Side-chain changes in a nanobody designed against a GntR-type protein

The target was the HTH gntR-type domain-containing protein from Desulfosarcina ovata.

Target sequence: MKLTRNQSNPLGVKEQIKRQIKGLIESGSLKAGAPIPPSRDLALTLGVNRNTTWAAYRELTKEGWLSTTTGSGTYVNQMKTTVTC

Starting nanobody, numbered sequentially along the chain: EVQLVESGGGVVQPGGSLRLSCAASGSTSNVLLMAWYRQAPGKQRELVALILVFDFIRSADSVKGRFTISRVNAKDTVYLQMNSLRPEDTALYYCYMKQFRGPDLIPYWGQGTLVTVSS

The predicted pose of the binder on its target:
């Protein structure tokens, strides 16, 4: 079985992945500065196209939720987690 | 370290219902998803349904409309409500959790609970 997008779902799979990661950051489950799995590994786990998780990570980075360093991986952005006071 | 404990399996007639539950204990703060898998005799283990921490739910086509996965917000407990059971649903049902640990995704499995559907 694999994850499939269905027509009645108002959010695409990319947006649902973004919502999941934001929620984990906001709840404190993913801490500021912590590394997170590469987008490819998430795609394998969820059974979705690698481009989908890559796009989700890219957008989260643009929105200030994540920081990505070539060769070092992806991390939770320090600025976004300041709301966990 | 996470431990998963399943319950609710048993023997039921076709058309009947069962509710499986899985309680997670231990270090459950970085949960990506929880899920139910099943393995029938002579078959490969297959995903039945998964739930991400929020609203995202996926189910196998073979159980769509019959099985419902749900999660209790206050604790790491997941349920599988199984309705309109058929003999082909007979299998060992496993609880599954995948957790973030830094850059890694770490899987945890329960011991399995047996569901037998027989006339």

Nothing here rests on binding measurements; every structure and effect is a prediction.

The first variant, F100Q+L105I, was predicted to weaken binding. In the binder's CDR3, Phe100 had rested against target Leu24, Leu30 and Pro37, and Leu105 against Pro37 and Asp41. The variant could not be placed reliably on the target. Polar glutamine plausibly suited this hydrophobic patch poorly, although the two changes were not separated. The starting design remained the incumbent, the best design so far.

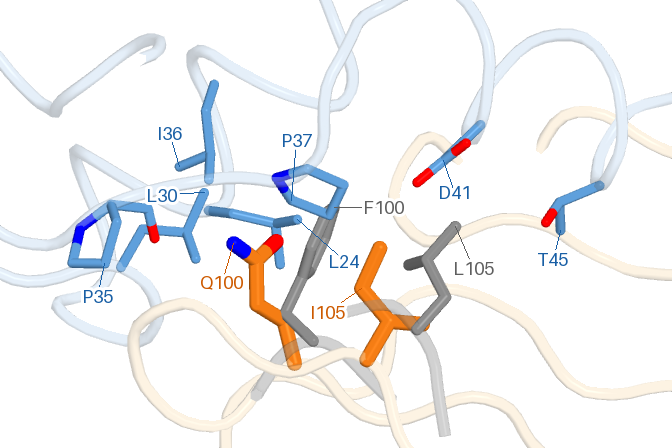
F100Q+L105I laid onto the earlier pose near Leu24, Leu30, Pro37 and Asp41, with old side chains gray, new ones orange and target residues blue. The close-ups each come from a single predicted structure, whose polar contacts are dashed; the text follows the consensus of the predictions, so the two can differ.

V31T+V53N was predicted to strengthen binding and became the incumbent. In CDR1, Val31 had only grazed target Leu24, whereas Thr31 made a backbone hydrogen bond to target Gln20. In CDR2, Asn53 packed against Gln20 and replaced the valine's backbone bond with one from its side chain. Small polar residues probably suited this helical glutamine, whose amide can both donate and accept hydrogen bonds. The pose also shifted, with binder Leu105 taking over from Leu32 against target Leu42.

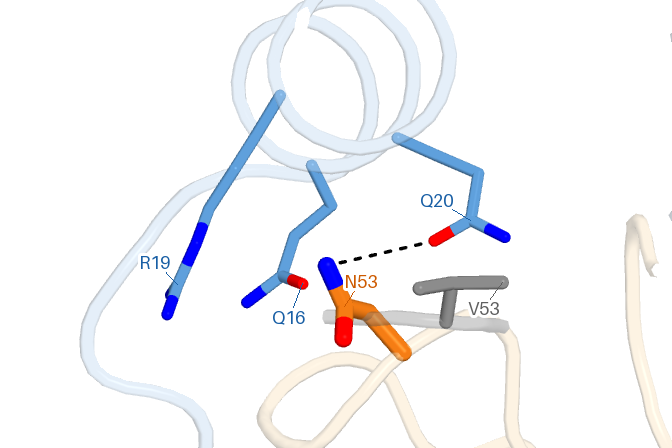
V53N near target Gln16, Arg19 and Gln20, with the old binder laid onto the new pose.

S29R alone improved predicted binding further and was carried forward. The original CDR1 serine had made little contact, while Arg29 formed a backbone hydrogen bond to the target's own Ser29, in a loop. Binder Asn53 also gained a backbone bond to target Gln20. With no salt bridge involved, the benefit may have come from how the binder's loops settled.

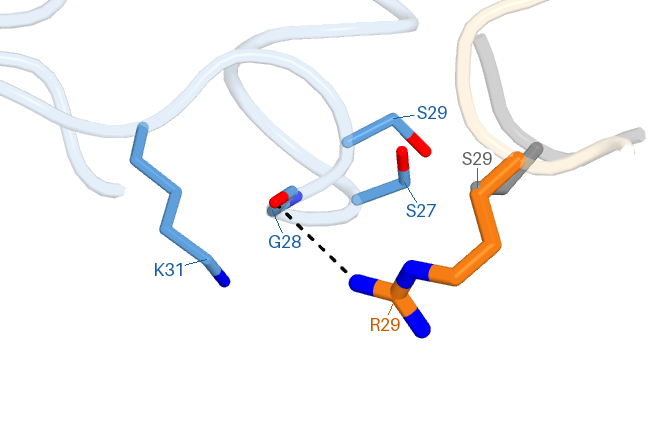
S29R beside target Ser27, Gly28, Ser29 and Lys31.

T31V+N53I+D55G was predicted to weaken binding greatly and was discarded. Binder positions 31 and 53 gave up their hydrogen bonds to target Gln20, leaving Val31 just brushing Leu24 and Ile53 packed against it. In CDR2, replacing Asp55 removed a salt bridge to target Arg19 and packing against Gln16. New contacts elsewhere apparently did not offset these losses, and no single change could be blamed.

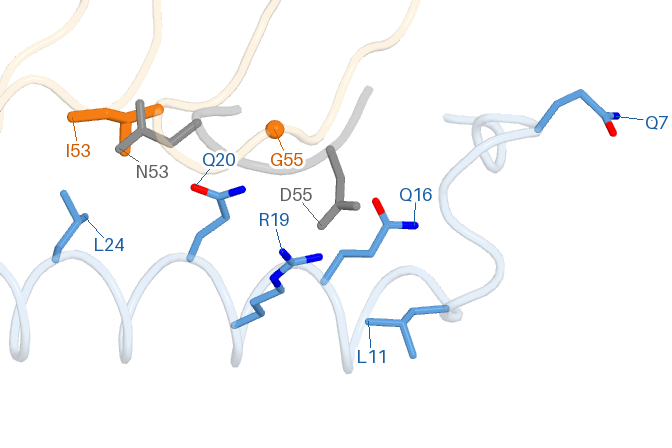
D55G and N53I near target Gln16, Arg19, Gln20 and Leu24.

Weaker binding was also predicted for R29G+L33V, so the incumbent stood. Binder Gly29 kept the backbone bond to target Ser29, and Val33 in CDR1 packed against Thr45 and Leu46, which the leucine had hardly reached. Neither local effect explained the decline, although binder Asn53 lost its backbone bond to target Gln20.

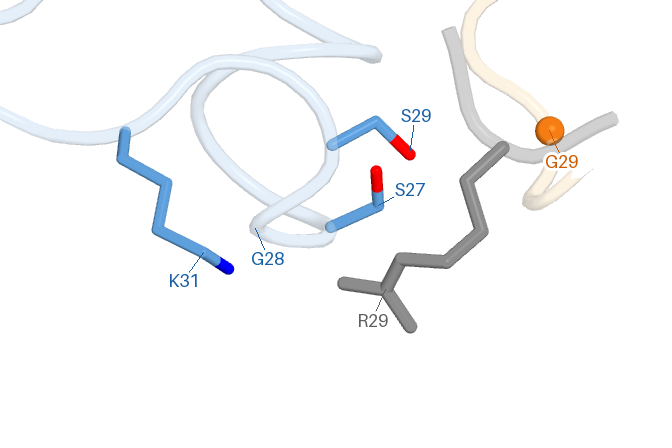
R29G beside target Ser27, Gly28, Ser29 and Lys31.

The single change N30S was predicted to weaken binding and was not kept. Binder Asn30 had lightly touched target Ser29 and Leu30, and the shorter serine brushed only Ser29. Asn53 again lost its backbone bond to target Gln20, suggesting that Asn30 supported the interface indirectly, perhaps by shaping CDR1.

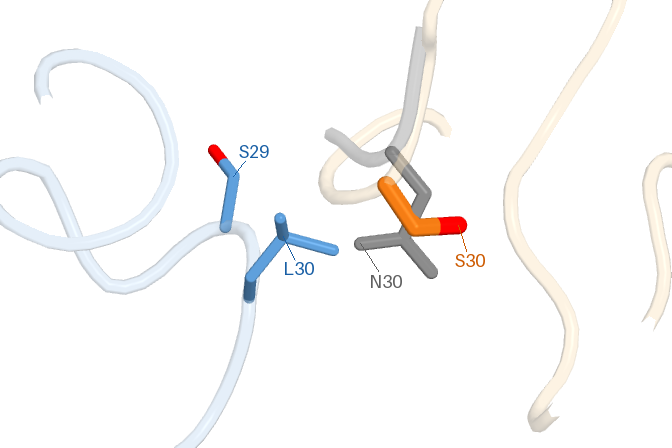
N30S beside target Ser29 and Leu30.

F56W+D104S became the new incumbent, with stronger predicted binding. In CDR2, Phe56 had by now only a marginal contact with target Gln16. The larger Trp56 covered Gly12, Val13, Gln16 and Val48 and made a backbone hydrogen bond to Gln16, while position 104 in CDR3 merely skimmed target Pro37 before and after. The indole's broad surface was therefore the likelier source of the gain, though it was not tested alone. Binder Phe54 also engaged target Gln16, and Leu52 reached Leu46. The improvement came despite the loss of Arg29's backbone bond and Asp55's salt bridge.

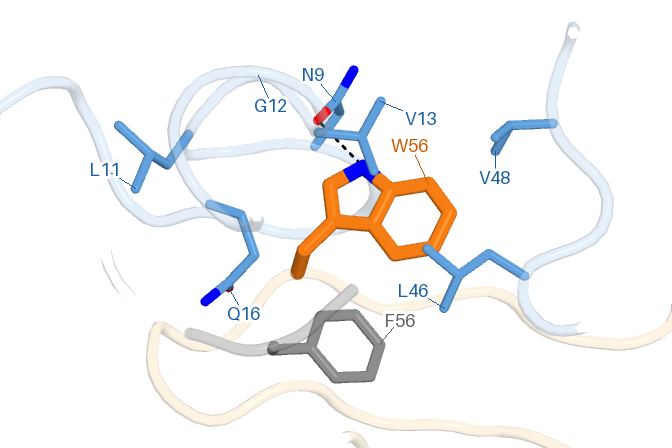
F56W among target Gly12, Val13, Gln16 and Val48.

R29F+F54L was expected to weaken binding and was dropped. Binder position 29 stayed peripheral with either side chain. In CDR2, Phe54 had packed against target Gln16, Arg19 and Gln20 and bonded to Gln16 through its backbone, but Leu54 held no lasting contact. Binder Asp55 and Trp56 also lost their backbone bonds to Gln16. Although Asn53 gained bonds to that residue, the loop appeared less well seated in this combination.

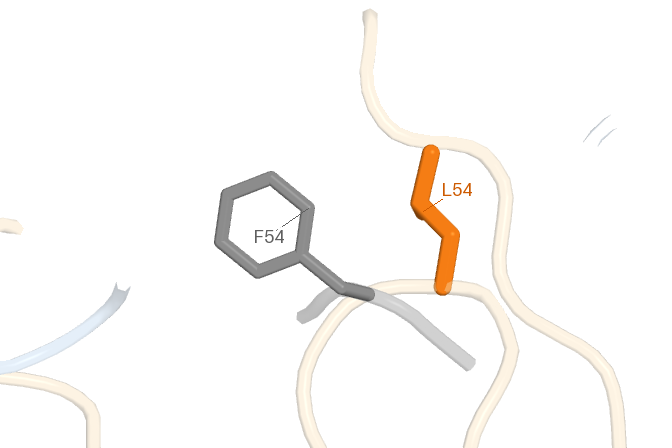
F54L with the old binder laid onto the new pose, where no target residue lay close enough to be drawn.

For R29S+N53F+D55G, the prediction was much weaker binding, and the incumbent was retained. Bulky Phe53 spread over target Gln16, Ile17, Gln20 and Leu46, and the pose moved. The binder's previously peripheral position 29 now bonded to Gln20, but backbone bonds from positions 32 and 53 to Gln20, and from 54 and 55 to Gln16, disappeared. The added hydrophobic contact may have come at the cost of polar alignment along the helix.

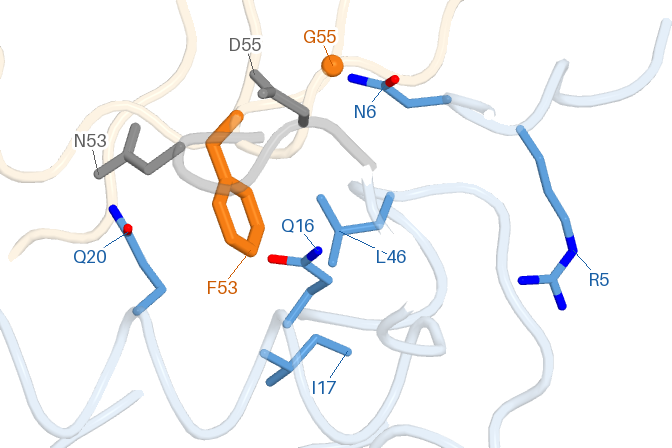
N53F and D55G near target Asn6, Gln16, Ile17, Gln20 and Leu46.

R58V+S104V was predicted to weaken binding sharply and was set aside. Arg58 in CDR2 had lain against target Gly47 and hydrogen-bonded to the backbone of Leu46 and Gly47. Valine, short and nonpolar, could not make those bonds and packed against target Leu3 instead. Binder residues 54 to 56 all lost their backbone bonds to target Gln16, while position 104 remained marginal. This suggested that the arginine helped anchor CDR2.

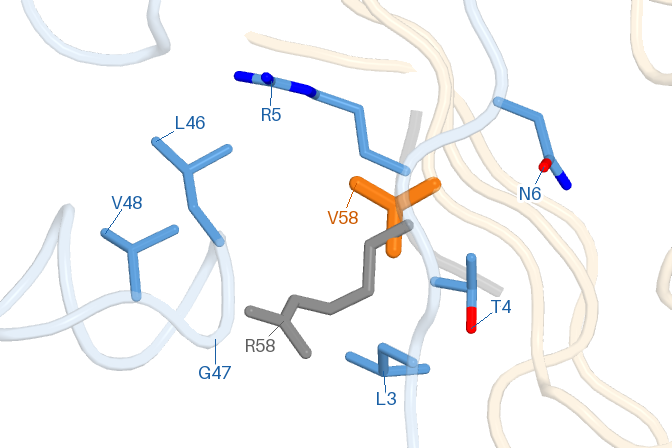
R58V near target Leu3, Leu46, Gly47 and Val48.

A large loss of predicted binding ruled out F100Y+G102D, which yielded no dependable pose. In CDR3, Phe100 had packed against target Leu24, Pro37 and Leu42, with Gly102 just touching Pro35, Ile36 and Pro37. A hydroxyl or a carboxylate could be costly beside these nonpolar residues, and the loop may have needed glycine's flexibility.

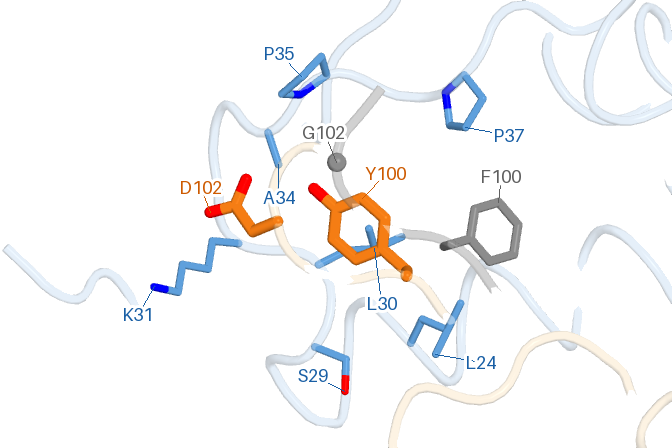
F100Y+G102D near target Leu24, Leu30, Pro35 and Pro37.

L32P+L54-position leucine, that is L32P+F54L, was likewise predicted to weaken binding greatly and was not retained. No reliable complex emerged. Leu32 in CDR1 had made a backbone hydrogen bond to target Gln20, and proline, which lacks an amide hydrogen and restricts the backbone, may have disrupted it. The loss of Phe54's ring from target Gln16, Arg19 and Gln20 could not be assessed separately.

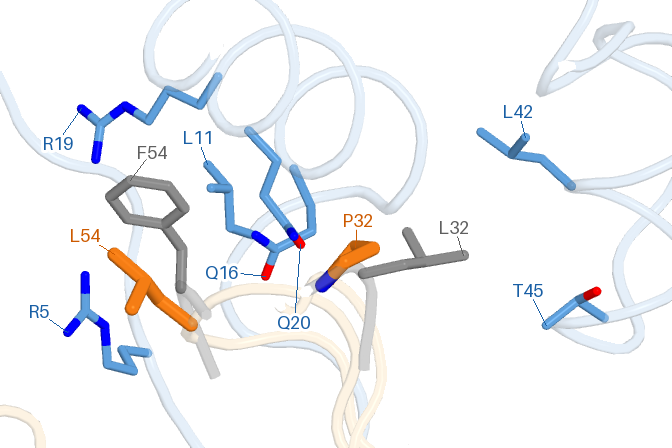
F54L and L32P laid onto the earlier pose near target Gln16, Arg19, Gln20, Leu42 and Thr45.

With L32Q+N53I, predicted binding weakened steeply and the incumbent stayed. Both replaced binder residues had made backbone bonds to target Gln20, and the variant's placement was too uncertain to assign new contacts. Glutamine may have fitted poorly near target Leu42, and isoleucine lacked asparagine's polar amide.

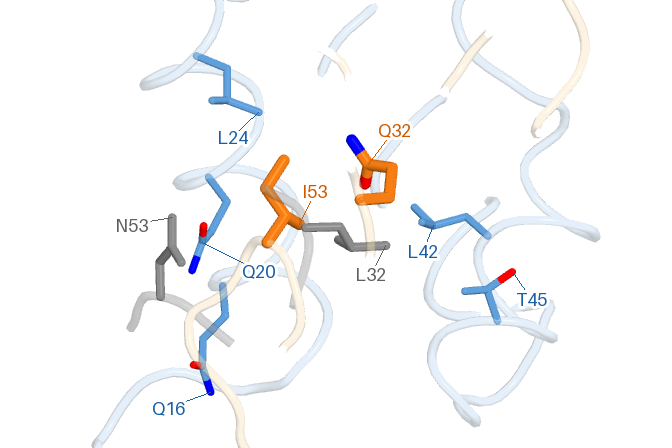
L32Q+N53I near target Gln16, Gln20, Leu24 and Leu42.

N30S+L52H was predicted to bind far more weakly and was rejected, again without a trustworthy pose. N30S, at the edge of the interface, had already been unfavorable alone. Leu52 in CDR2 had packed against target Gln16 and Leu46, and a more polar, planar histidine may have compounded the loss.

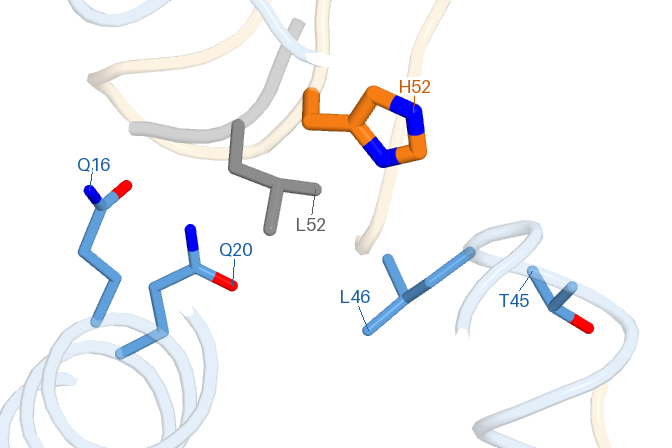
L52H near target Gln16, Gln20, Thr45 and Leu46.

L33A+F54L+D55G was predicted to strengthen binding and replaced the incumbent. Binder Ala33, like the leucine before it, made little contact. Leu54 packed against target Gln16 and Arg19, without Phe54's backbone bond, and Gly55 preserved the bond to Gln16 that Asp55 had made. Binder Leu32 regained packing on target Leu42 and Thr45, and Phe100 on Leu30, although Asn53 lost its backbone bond to Gln20. Smaller side chains may have let the loops settle better together. F54L and D55G had each appeared in unfavorable variants, so their effects probably depended on the accompanying changes.

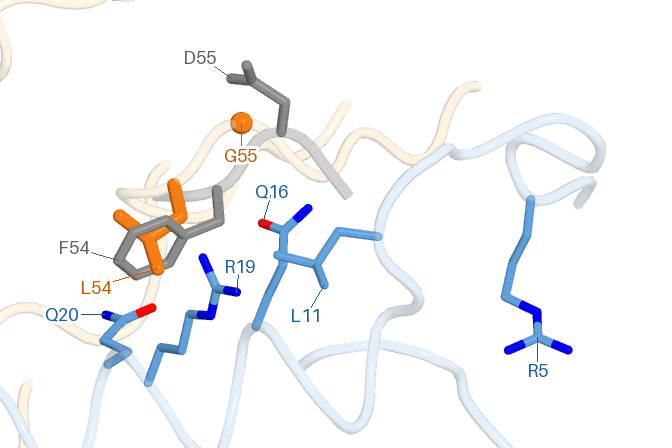
F54L and D55G near target Gln16, Arg19 and Gln20.

A33G+L52I was predicted to weaken binding severely and was not adopted. Binder Ala33 had grazed target Leu46 and Leu52 had packed against it, but the variant could not be positioned with confidence. Glycine may have loosened CDR1, or isoleucine's branching near the backbone may have spoiled the fit to Leu46.

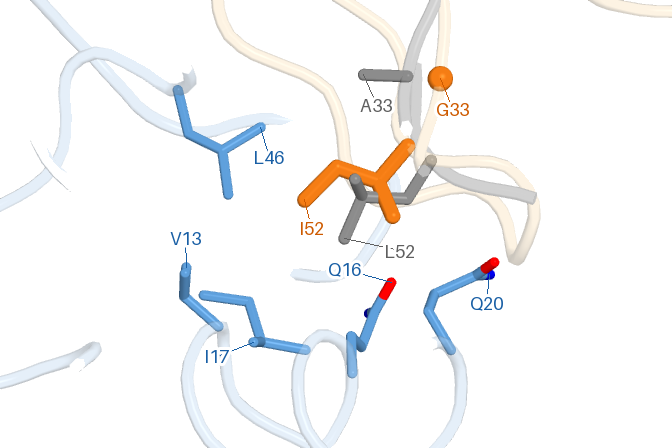
L52I and A33G near target Gln16, Ile17, Gln20 and Leu46.

The best design overall carried S29R+V31T+L33A+V53N+F54L+D55G+F56W+D104S. It was predicted to bind far more strongly than the starting nanobody, with a confidently modelled interface.

Final sequence: EVQLVESGGGVVQPGGSLRLSCAASGSTRNTLAMAWYRQAPGKQRELVALILNLGWIRSADSVKGRFTISRVNAKDTVYLQMNSLRPEDTALYYCYMKQFRGPSLIPYWGQGTLVTVSS

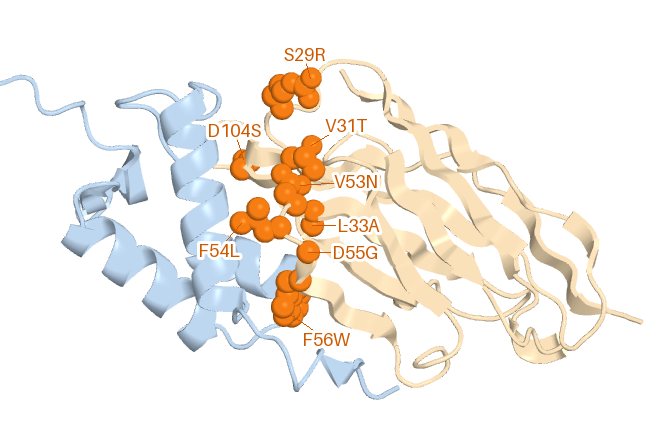
The whole final complex, with the target pale blue, the binder pale orange and side chains that differ from the start as orange spheres.

The predictions favored a binder that combined hydrogen bonds along one target helix with hydrophobic packing around it. Target Gln20 was met by the backbones of binder Thr31 and Leu32 and by a small polar Asn53, and target Gln16 by the backbones of Gly55 and Trp56. Packing favored a large aromatic at binder position 56 against target Val13 and Val48, leucine at 52 against Leu46, and leucines at 32 and 105 against Leu42. Phenylalanine at 100 suited the patch formed by target Leu24, Leu30, Pro37 and Leu42, and a long hydrogen-bond donor, Arg58, reached the target backbone at Gly47. Binder Arg29 and Asn30 were favored despite little direct contact, while the salt bridge to target Arg19 was dispensable.

The predictions argued against serine at binder position 30. On the less direct evidence of combined changes, they also disfavored more polar residues at 32, 52, 100 and 102, proline at 32, isoleucine at 52, bulky hydrophobic residues at 53, and valine at 58.